Q: The target is the type I-E CRISPR-associated protein Cse2/CasB from Corynebacterium.

Target sequence: MTDSSRPLWESRLGYILAQRDKAHTNPAPWRKTRAALRKGNSPHTEHWAYPEVLPYADPTFSDEQKTILIRLFALVAEFDGITQYRATEPSRHRSFGQWAFHVSSALAKAKNESFTPNPDELDAVGQRLQFLHSLDGEEALANVSRIMQLASGLPGPVPAIDFYELFRTFLYWGKGFTPASQQVRRRILRDYFSAFSTPKTESTND

Starting nanobody, numbered sequentially along the chain: DVQLQESGGGLVQAGGSLRLSCAASGSIFSFMAMGWWRQAPGKEREFVARIVNGRTTELADSVKGRFTISIDSAENTLALQMNRLKPEDTAVYYCFAARPPLYWGQGTQVTVSS

Here is the predicted structure of the unmutated complex.
Amino acid sequence: MTDSSRPLWESRLGYILAQRDKAHTNPAPWRKTRAALRKGNSPHTEHWAYPEVLPYADPTFSDEQKTILIRLFALVAEFDGITQYRATEPSRHRSFGQWAFHVSSALAKAKNESFTPNPDELDAVGQRLQFLHSLDGEEALANVSRIMQLASGLPGPVPAIDFYELFRTFLYWGKGFTPASQQVRRRILRDYFSAFSTPKTESTND
Amino acid sequence: DVQLQESGGGLVQAGGSLRLSCAASGSIFSFMAMGWWRQAPGKEREFVARIVNGRTTELADSVKGRFTISIDSAENTLALQMNRLKPEDTAVYYCFAARPPLYWGQGTQVTVSS
């Protein structure tokens, strides 16, 4: 029996992530699903993703939220080398801003440098984050995609992302001009700049 | 594996009615959502109607007021009642059922003559 309080997209995301994880031993199902989902990256091709995604849209989603959902699943498919974050303790999670800090830190480490967030001297990740608050959901996700491209180019381990937190963050991006919506946007930057003080045990999760 | 079988398609005059059914192997209540998509010749597959958690219905704007989606628990089937049919409703109608995996039927042809 399906739990009716759990969002449909959440159940679908779990299935897709599991299918990705099994692709090294059972590649054909993932290859087919991945090809369809990746078409969701562009308005010109997104209709190929409709049958794979829209059956799982919440009935209350606006047209904008349905588009965001399509873009989000396209990111999951495109960046299948970025693994799902799994907390070592139940109370821990990794917000998108915290993940972005780990990406900046890993980029600096690849250059044999330490990283401390500095709003007066932003790296490539920080530069993309500073503009998110002024962007609509599709433009914001284009910037997320650029950060994921930077992460995928790392010579070492790629920081694991919490895709569920990513979806929750950006599915509510287009809920209009409420104080809650604007606060979600600002929280990304707050988390990015405050992650430096996060306890040591979180800084190495990939 | 889930198998879906559509029935009830056919030829009907404009203004007429048809009732589509979709039988599922296993309990119909095990799915998070069930519904119908359609594909007209030369067009993209498009959403028609769905029922979420056996309760909440959603219909495409083009069919609101004319189509009704329902579950027949006694027959373990999904139904689509199509009234006041128009030539533009001509398409292959596909049943879908969503657990975390997504399942599609083979389709049933609906042809509406003018």
């Amino acid at each position: 029996m399906t739990d009716s309080s759990r969002p449909l997209w959440e159940s679908r995301l779990g299935y897709i992530l599991a299918q990705r994880d099994k692709a090294h031993t059972n590649p054909a199902p993932w290859r087919k699903t991945r090809a369809a989902l990746r078409k969701g990256n562009s308005p010109h091709t997104e209709h190929w993703a409709y049958p794979e995604v829209l059956p799982y849209a919440d009935p209350t989603f606006s047209d904008e939220q349905k588009t965001i959902l399509i873009r989000l699943f396209a990111l999951v498919a495109e960046f299948d080398g970025i693994t799902q974050y799994r907390a070592t303790e139940p109370s821990r999670h990794r917000s998108f801003g915290q993940w972005a800090f780990h990406v900046s830190s890993a980029l600096a480490k690849a250059k044999n440098e330490s990283f401390t967030p500095n709003p007066d001297e932003l790296d490539a990740v920080g530069q993309r984050l500073q503009f998110l608050h002024s962007l609509d959901g599709e433009e914001a996700l284009a910037n997320v995609s650029r950060i994921m491209q930077l992460a995928s180019g790392l010579p070492g381990p790629v920081p694991a992302i919490d895709f569920y937190e990513l979806f929750r963050t950006f599915l509510y991006w287009g809920k209009g001009f409420t104080p809650a919506s604007q606060q979600v946007r600002r929280r990304i930057l707050r988390d990015y700049f405050s992650a430096f003080s996060t306890p040591k045990t979180e800084s190495t999760n990939d | 594996d889930v198998q879906l079988q559509e029935s009830g398609g056919g030829l009907v005059q404009a203004g007429g009615s048809l009732r589509l059914s979709c039988a599922a192997s296993g309990s119909i209540f095990s799915f998070m959502a069930m519904g119908w998509w359609r594909q007209a010749p030369g067009k993209e597959r498009e959403f028609v109607a769905r029922i979420v958690n056996g309760r909440t219905t959603e219909l495409a704007d083009s069919v609101k007021g004319r189509f009704t989606i329902s579950i027949d628990s006694a027959e373990n089937t999904l139904a689509l009642q199509m009234n006041r049919l128009k030539p533009e409703d001509t398409a292959v109608y596909y049943c879908f059922a969503a657990r975390p995996p997504l399942y599609w039927g083979q389709g049933t042809q609906v042809t509406v003559s003018s």

A: All structures and binding outcomes here are computed predictions, not measurements.

Q: Could M32K with R99Q give the binder a tighter hold on the target?

A: No, a looser hold is predicted, so the starting design remains the current lead. In CDR1, lysine rests against target L8 and S11, as methionine does. In CDR3, position 99 keeps its backbone hydrogen bond to target Y56. These unchanged contacts don't explain the drop.

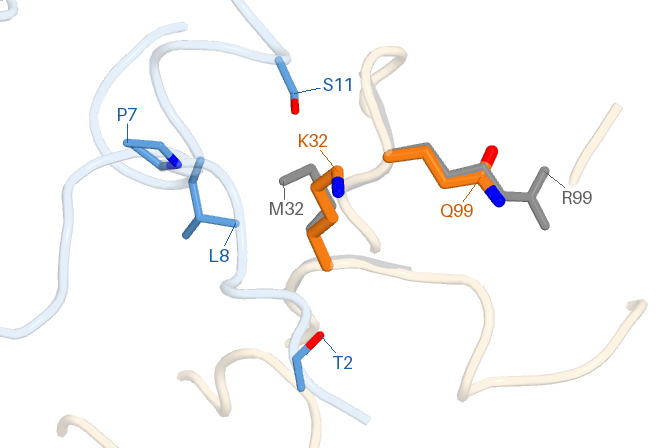
M32K and R99Q with target T2, P7, L8 and S11, showing old side chains in gray, new ones in orange and target residues in blue. Each close-up shows one of several predicted models, with close polar atoms joined by dashes; the text follows the consensus of the predictions, so the two can differ.

Q: Weaker or stronger: the binder with E58W and R99K?

A: Much weaker, in the prediction. Before the changes, binder E58 in CDR2 forms a salt bridge with target K66, and the backbone at 99 bonds to target Y56. Afterward, the binder can't be placed reliably. Trading a charge for a bulky ring may hurt, but the two changes can't be separated.

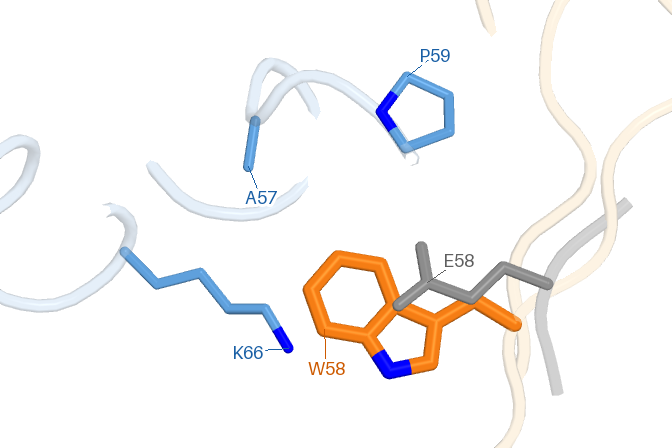
E58W with target A57, P59 and K66.

Q: I'm deciding whether to order V52F. Does it bind better or worse than the current lead?

A: Worse; predicted binding drops. Like valine, this CDR2 phenylalanine touches target L8 and P59. Binder R50 gains a hydrogen bond to the backbone of target L54, but binder T56 loses contact with target P59. The larger ring may displace its neighbors.

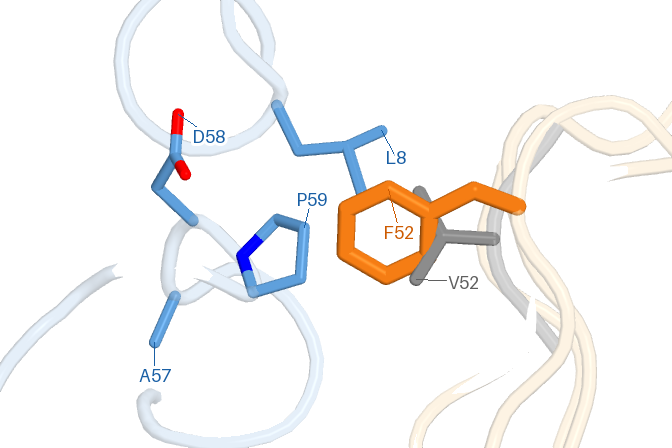
V52F with target L8, A57, D58 and P59.

Q: Assume F29S and M32R are introduced. Is binding predicted to drop?

A: No, it's predicted to rise, and this becomes the current lead. Both changes lie in CDR1. Position 29 goes from grazing target M1 to having no stable contact. Where methionine only leans on target L8 and S11, arginine touches target S4 and L8 and hydrogen-bonds to S11 and the backbone of D3 and R6. Its several hydrogen-bond donors probably suit that loop's carbonyls, though F29S may also contribute.

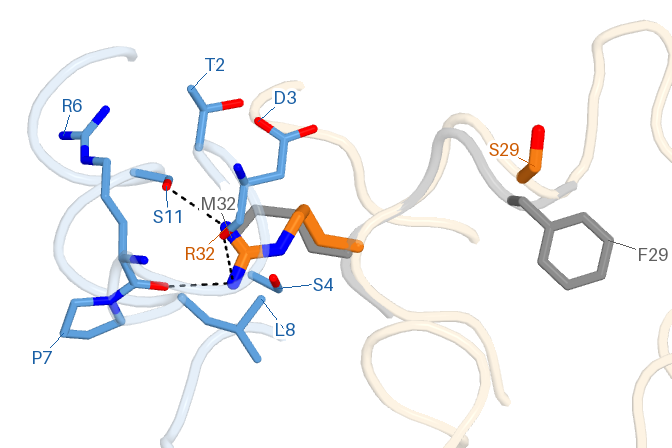
M32R and F29S with target residues including D3, S4, R6, L8 and S11.

Q: Could R32S with N53D tighten the hold?

A: No, the computed hold is far looser, with no dependable binding arrangement. Serine is probably too short to replace arginine's bonds to target D3, R6 and S11. In CDR2, N53D also adds a negative charge where asparagine only brushes target S4, so either change could matter.

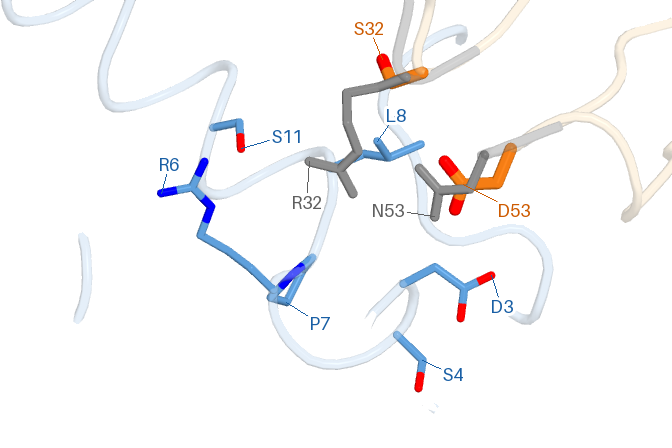
R32S and N53D with target residues including D3, S4, R6 and S11.

Q: Is the binder weaker or stronger with R32T and R50N?

A: Much weaker, as modelled, and its position becomes uncertain. In the current lead, both arginines bond to the target's backbone: R32 to D3 and R6, and R50, in CDR2, to P55 and A57. Shorter, neutral side chains plausibly fail to reach those partners.

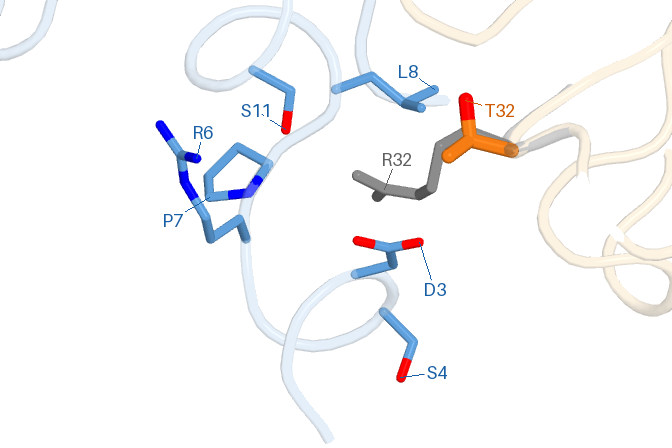
R32T, laid onto the earlier design's pose, with target residues including D3, R6, L8 and S11.

Q: Before I order P100F, does it bind better or worse than the current lead?

A: Worse; expected binding drops sharply. This CDR3 proline lies against target Y15, while its backbone bonds to target R12 and Y56. Phenylalanine touches target S11 and Y15 but loses both bonds, and binder R99 loses its bond to Y56 too. Proline's rigid ring likely holds the loop in shape for bonding.

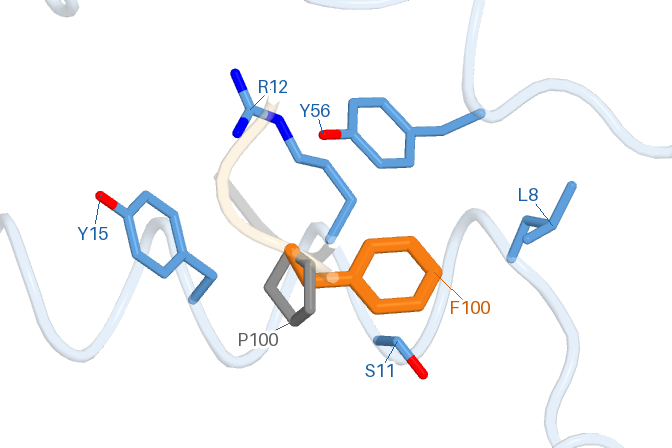
P100F with target L8, S11, R12, Y15 and Y56.

Q: Suppose this round introduces N53Y. Is binding predicted to drop?

A: Yes, it's predicted to drop. Asparagine lightly touches target S4, whereas tyrosine finds no lasting partner. A small polar residue may fit better beside that loop, but so faint a contact explains little.

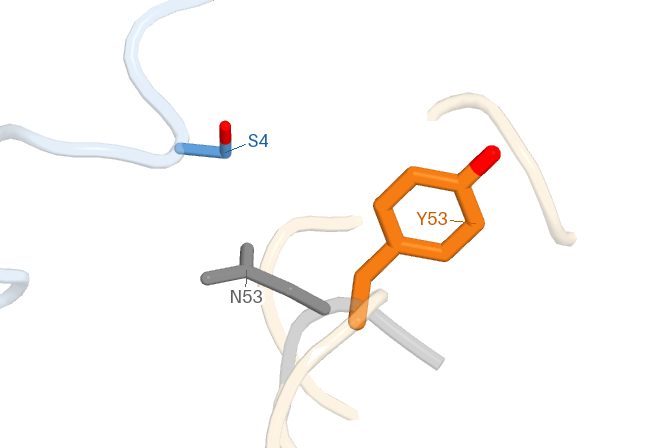
N53Y with target S4.

Q: Could T56G with P101I give a firmer grip?

A: No, the predicted grip is far looser, and no trustworthy placement emerges. In the current lead, CDR2's T56 touches target P59, while CDR3's P101 meets target Y15 and bonds through its backbone to target Y56. Both changes could make their loops more flexible, and this round can't apportion the loss.

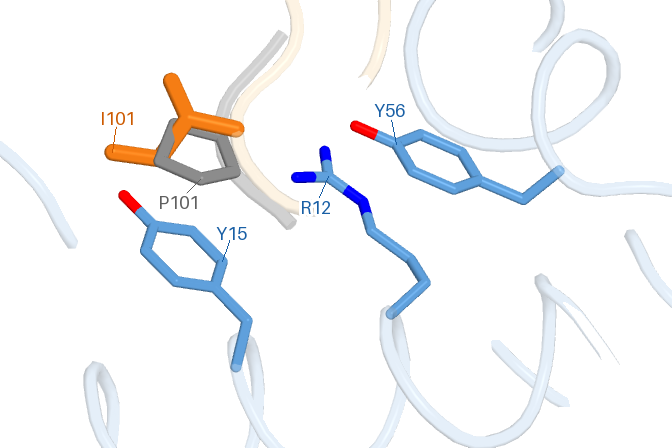
P101I with target R12, Y15 and Y56.

Q: Weaker or stronger: F96L together with A98I?

A: Much weaker, by prediction. Both CDR3 positions keep their partners, target P55 for 96 and target Y56 for 98, and isoleucine also reaches P55. Binder R50 gains contact with target P59. However, binder R99 loses its bond to target Y56, and binder P100 loses its bond to target R12 and its contact with Y15. Altered packing at the loop's base may shift its tip.

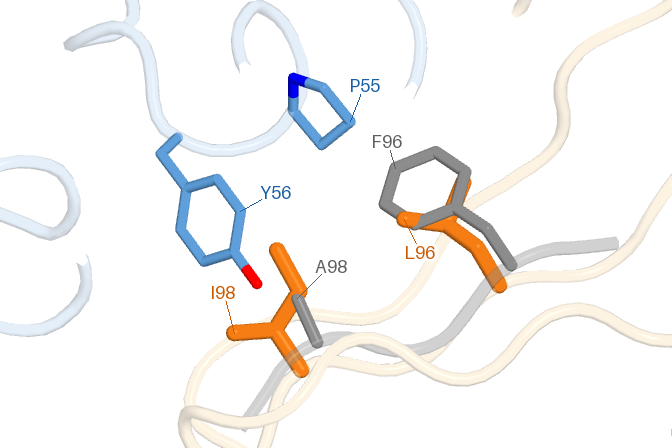
A98I and F96L with target P55 and Y56.

Q: I'm considering ordering R32A. Does it bind better or worse than the current lead?

A: Worse; computed binding falls steeply. Alanine merely skims target L8, giving up the contact with target S4 and the hydrogen bonds to D3, R6 and S11. This single change isolates position 32 and supports the idea that arginine's reach and bonding matter.

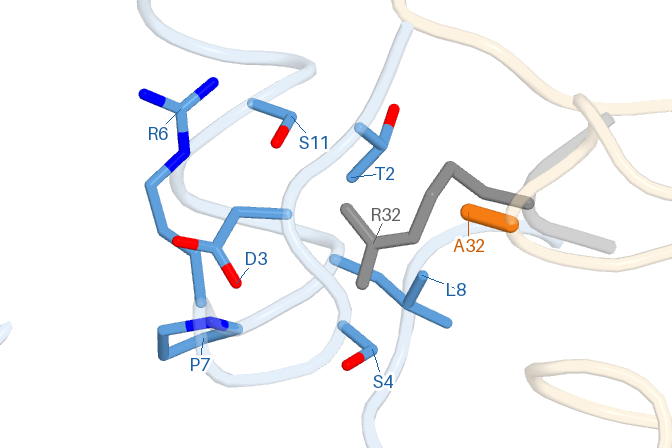
R32A with target residues including D3, S4, R6, L8 and S11.

Q: Assume F96Y is introduced. Is binding expected to fall?

A: No, it's expected to rise, and F96Y joins the current lead. Either ring sits against target P55, and aromatic faces generally pair well with proline. The added hydroxyl shows no new bond to the target, so the contacts leave the gain unexplained.

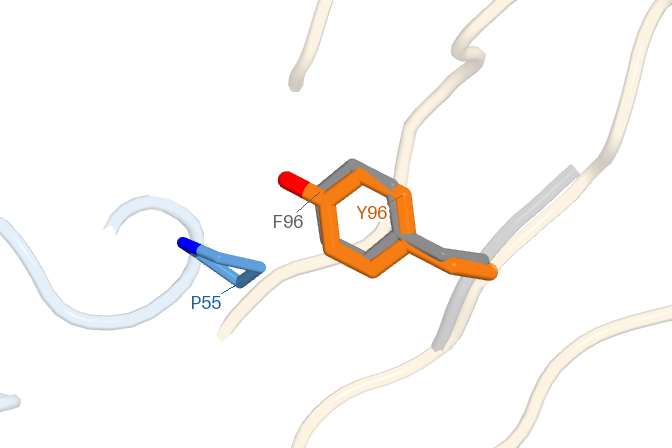
F96Y with target P55.

Q: Could R32Q with P100M make the hold tighter?

A: No, the modelled hold is far looser, and where the binder sits is unclear. Glutamine lacks the charge and reach of the arginine that bonds to target D3, R6 and S11. Methionine lacks the rigidity of the proline whose backbone bonds to target R12 and Y56. Both losses may contribute.

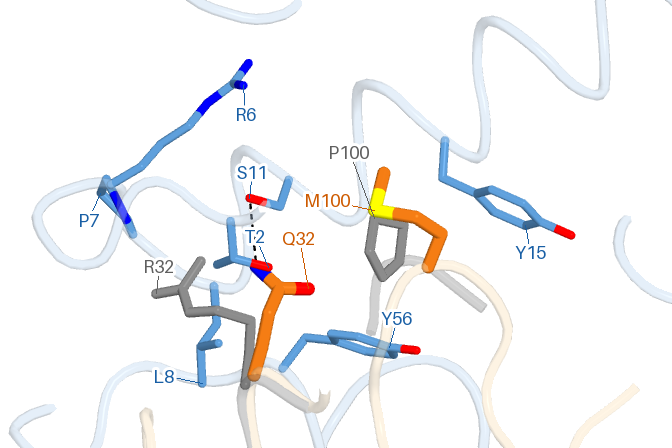
R32Q and P100M with target residues including R6, L8, S11, Y15 and Y56.

Q: Weaker or stronger: the binder with R99G?

A: Stronger, in the prediction, so R99G enters the current lead. The backbone bond to target Y56 survives without a side chain. Binder L102 gains contact with target E52, although binder R32 loses its bond to target S11 and binder E58 its salt bridge to target K66. Glycine may let CDR3 settle more comfortably.

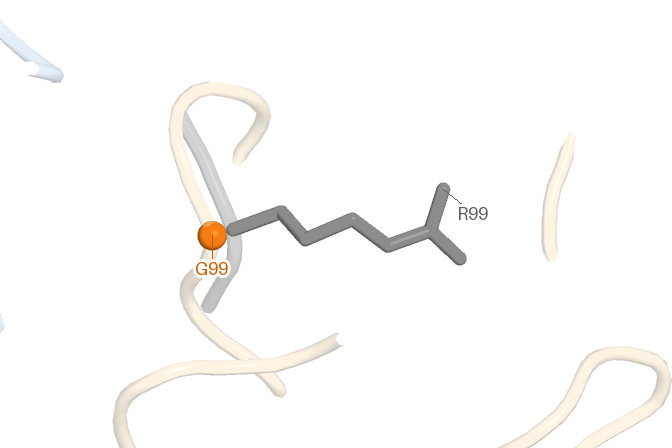
R99G, with no target residue close enough to be drawn.

Q: If I order P101I alone, does it bind better or worse than the current lead?

A: Neither; predicted binding is about the same, and proline stays. Isoleucine keeps the contact with target Y15, though binder positions 100 and 101 lose their backbone bonds to target Y56. This casts suspicion on T56G in the earlier pairing, but the current lead has changed since then.

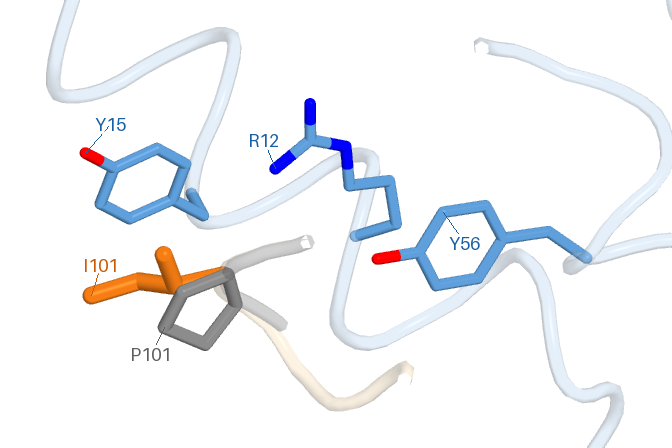
P101I with target R12, Y15 and Y56.

Q: Which design is best overall?

A: The one carrying F29S, M32R, F96Y and R99G. It is predicted to bind far better than the start, with a confidently modelled interface.

Its sequence: DVQLQESGGGLVQAGGSLRLSCAASGSISSFRAMGWWRQAPGKEREFVARIVNGRTTELADSVKGRFTISIDSAENTLALQMNRLKPEDTAVYYCYAAGPPLYWGQGTQVTVSS

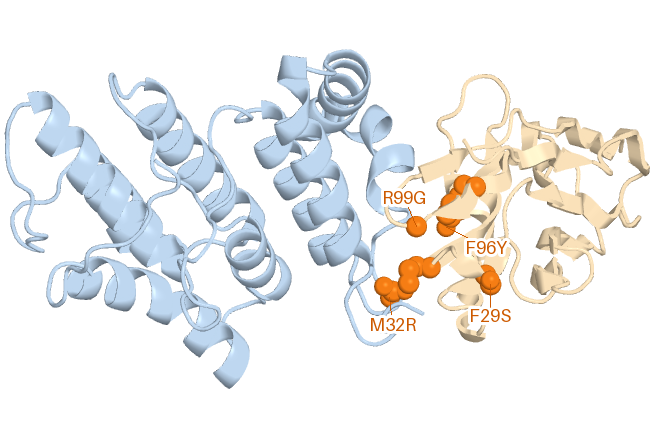
The whole final complex, with the target pale blue, the binder pale orange and side chains that differ from the start as orange spheres.

Q: What does this target want from a binder?

A: The predictions favor arginine at binder position 32, reaching the target's backbone at R6 and lying against L8. In CDR3, they favor tyrosine at 96 against target P55, glycine at 99, and proline at 100, which touches target Y15 and makes backbone bonds to R12 and Y56. Position 101 accepts proline or isoleucine in the best design.

Binder R50 bonds to the backbone of target P55 and A57, and binder V52 meets target L8 and P59. Binder W37, L102 and W104 supply hydrophobic contact along target Y50 to Y56, though no round tests them.

The predictions disfavor alanine at 32, phenylalanine at 52 or 100, and tyrosine at 53. Other replacements for R32, along with R50N, T56G, E58W, F96L and A98I, also look risky, but appear only in paired changes, so their individual costs remain uncertain.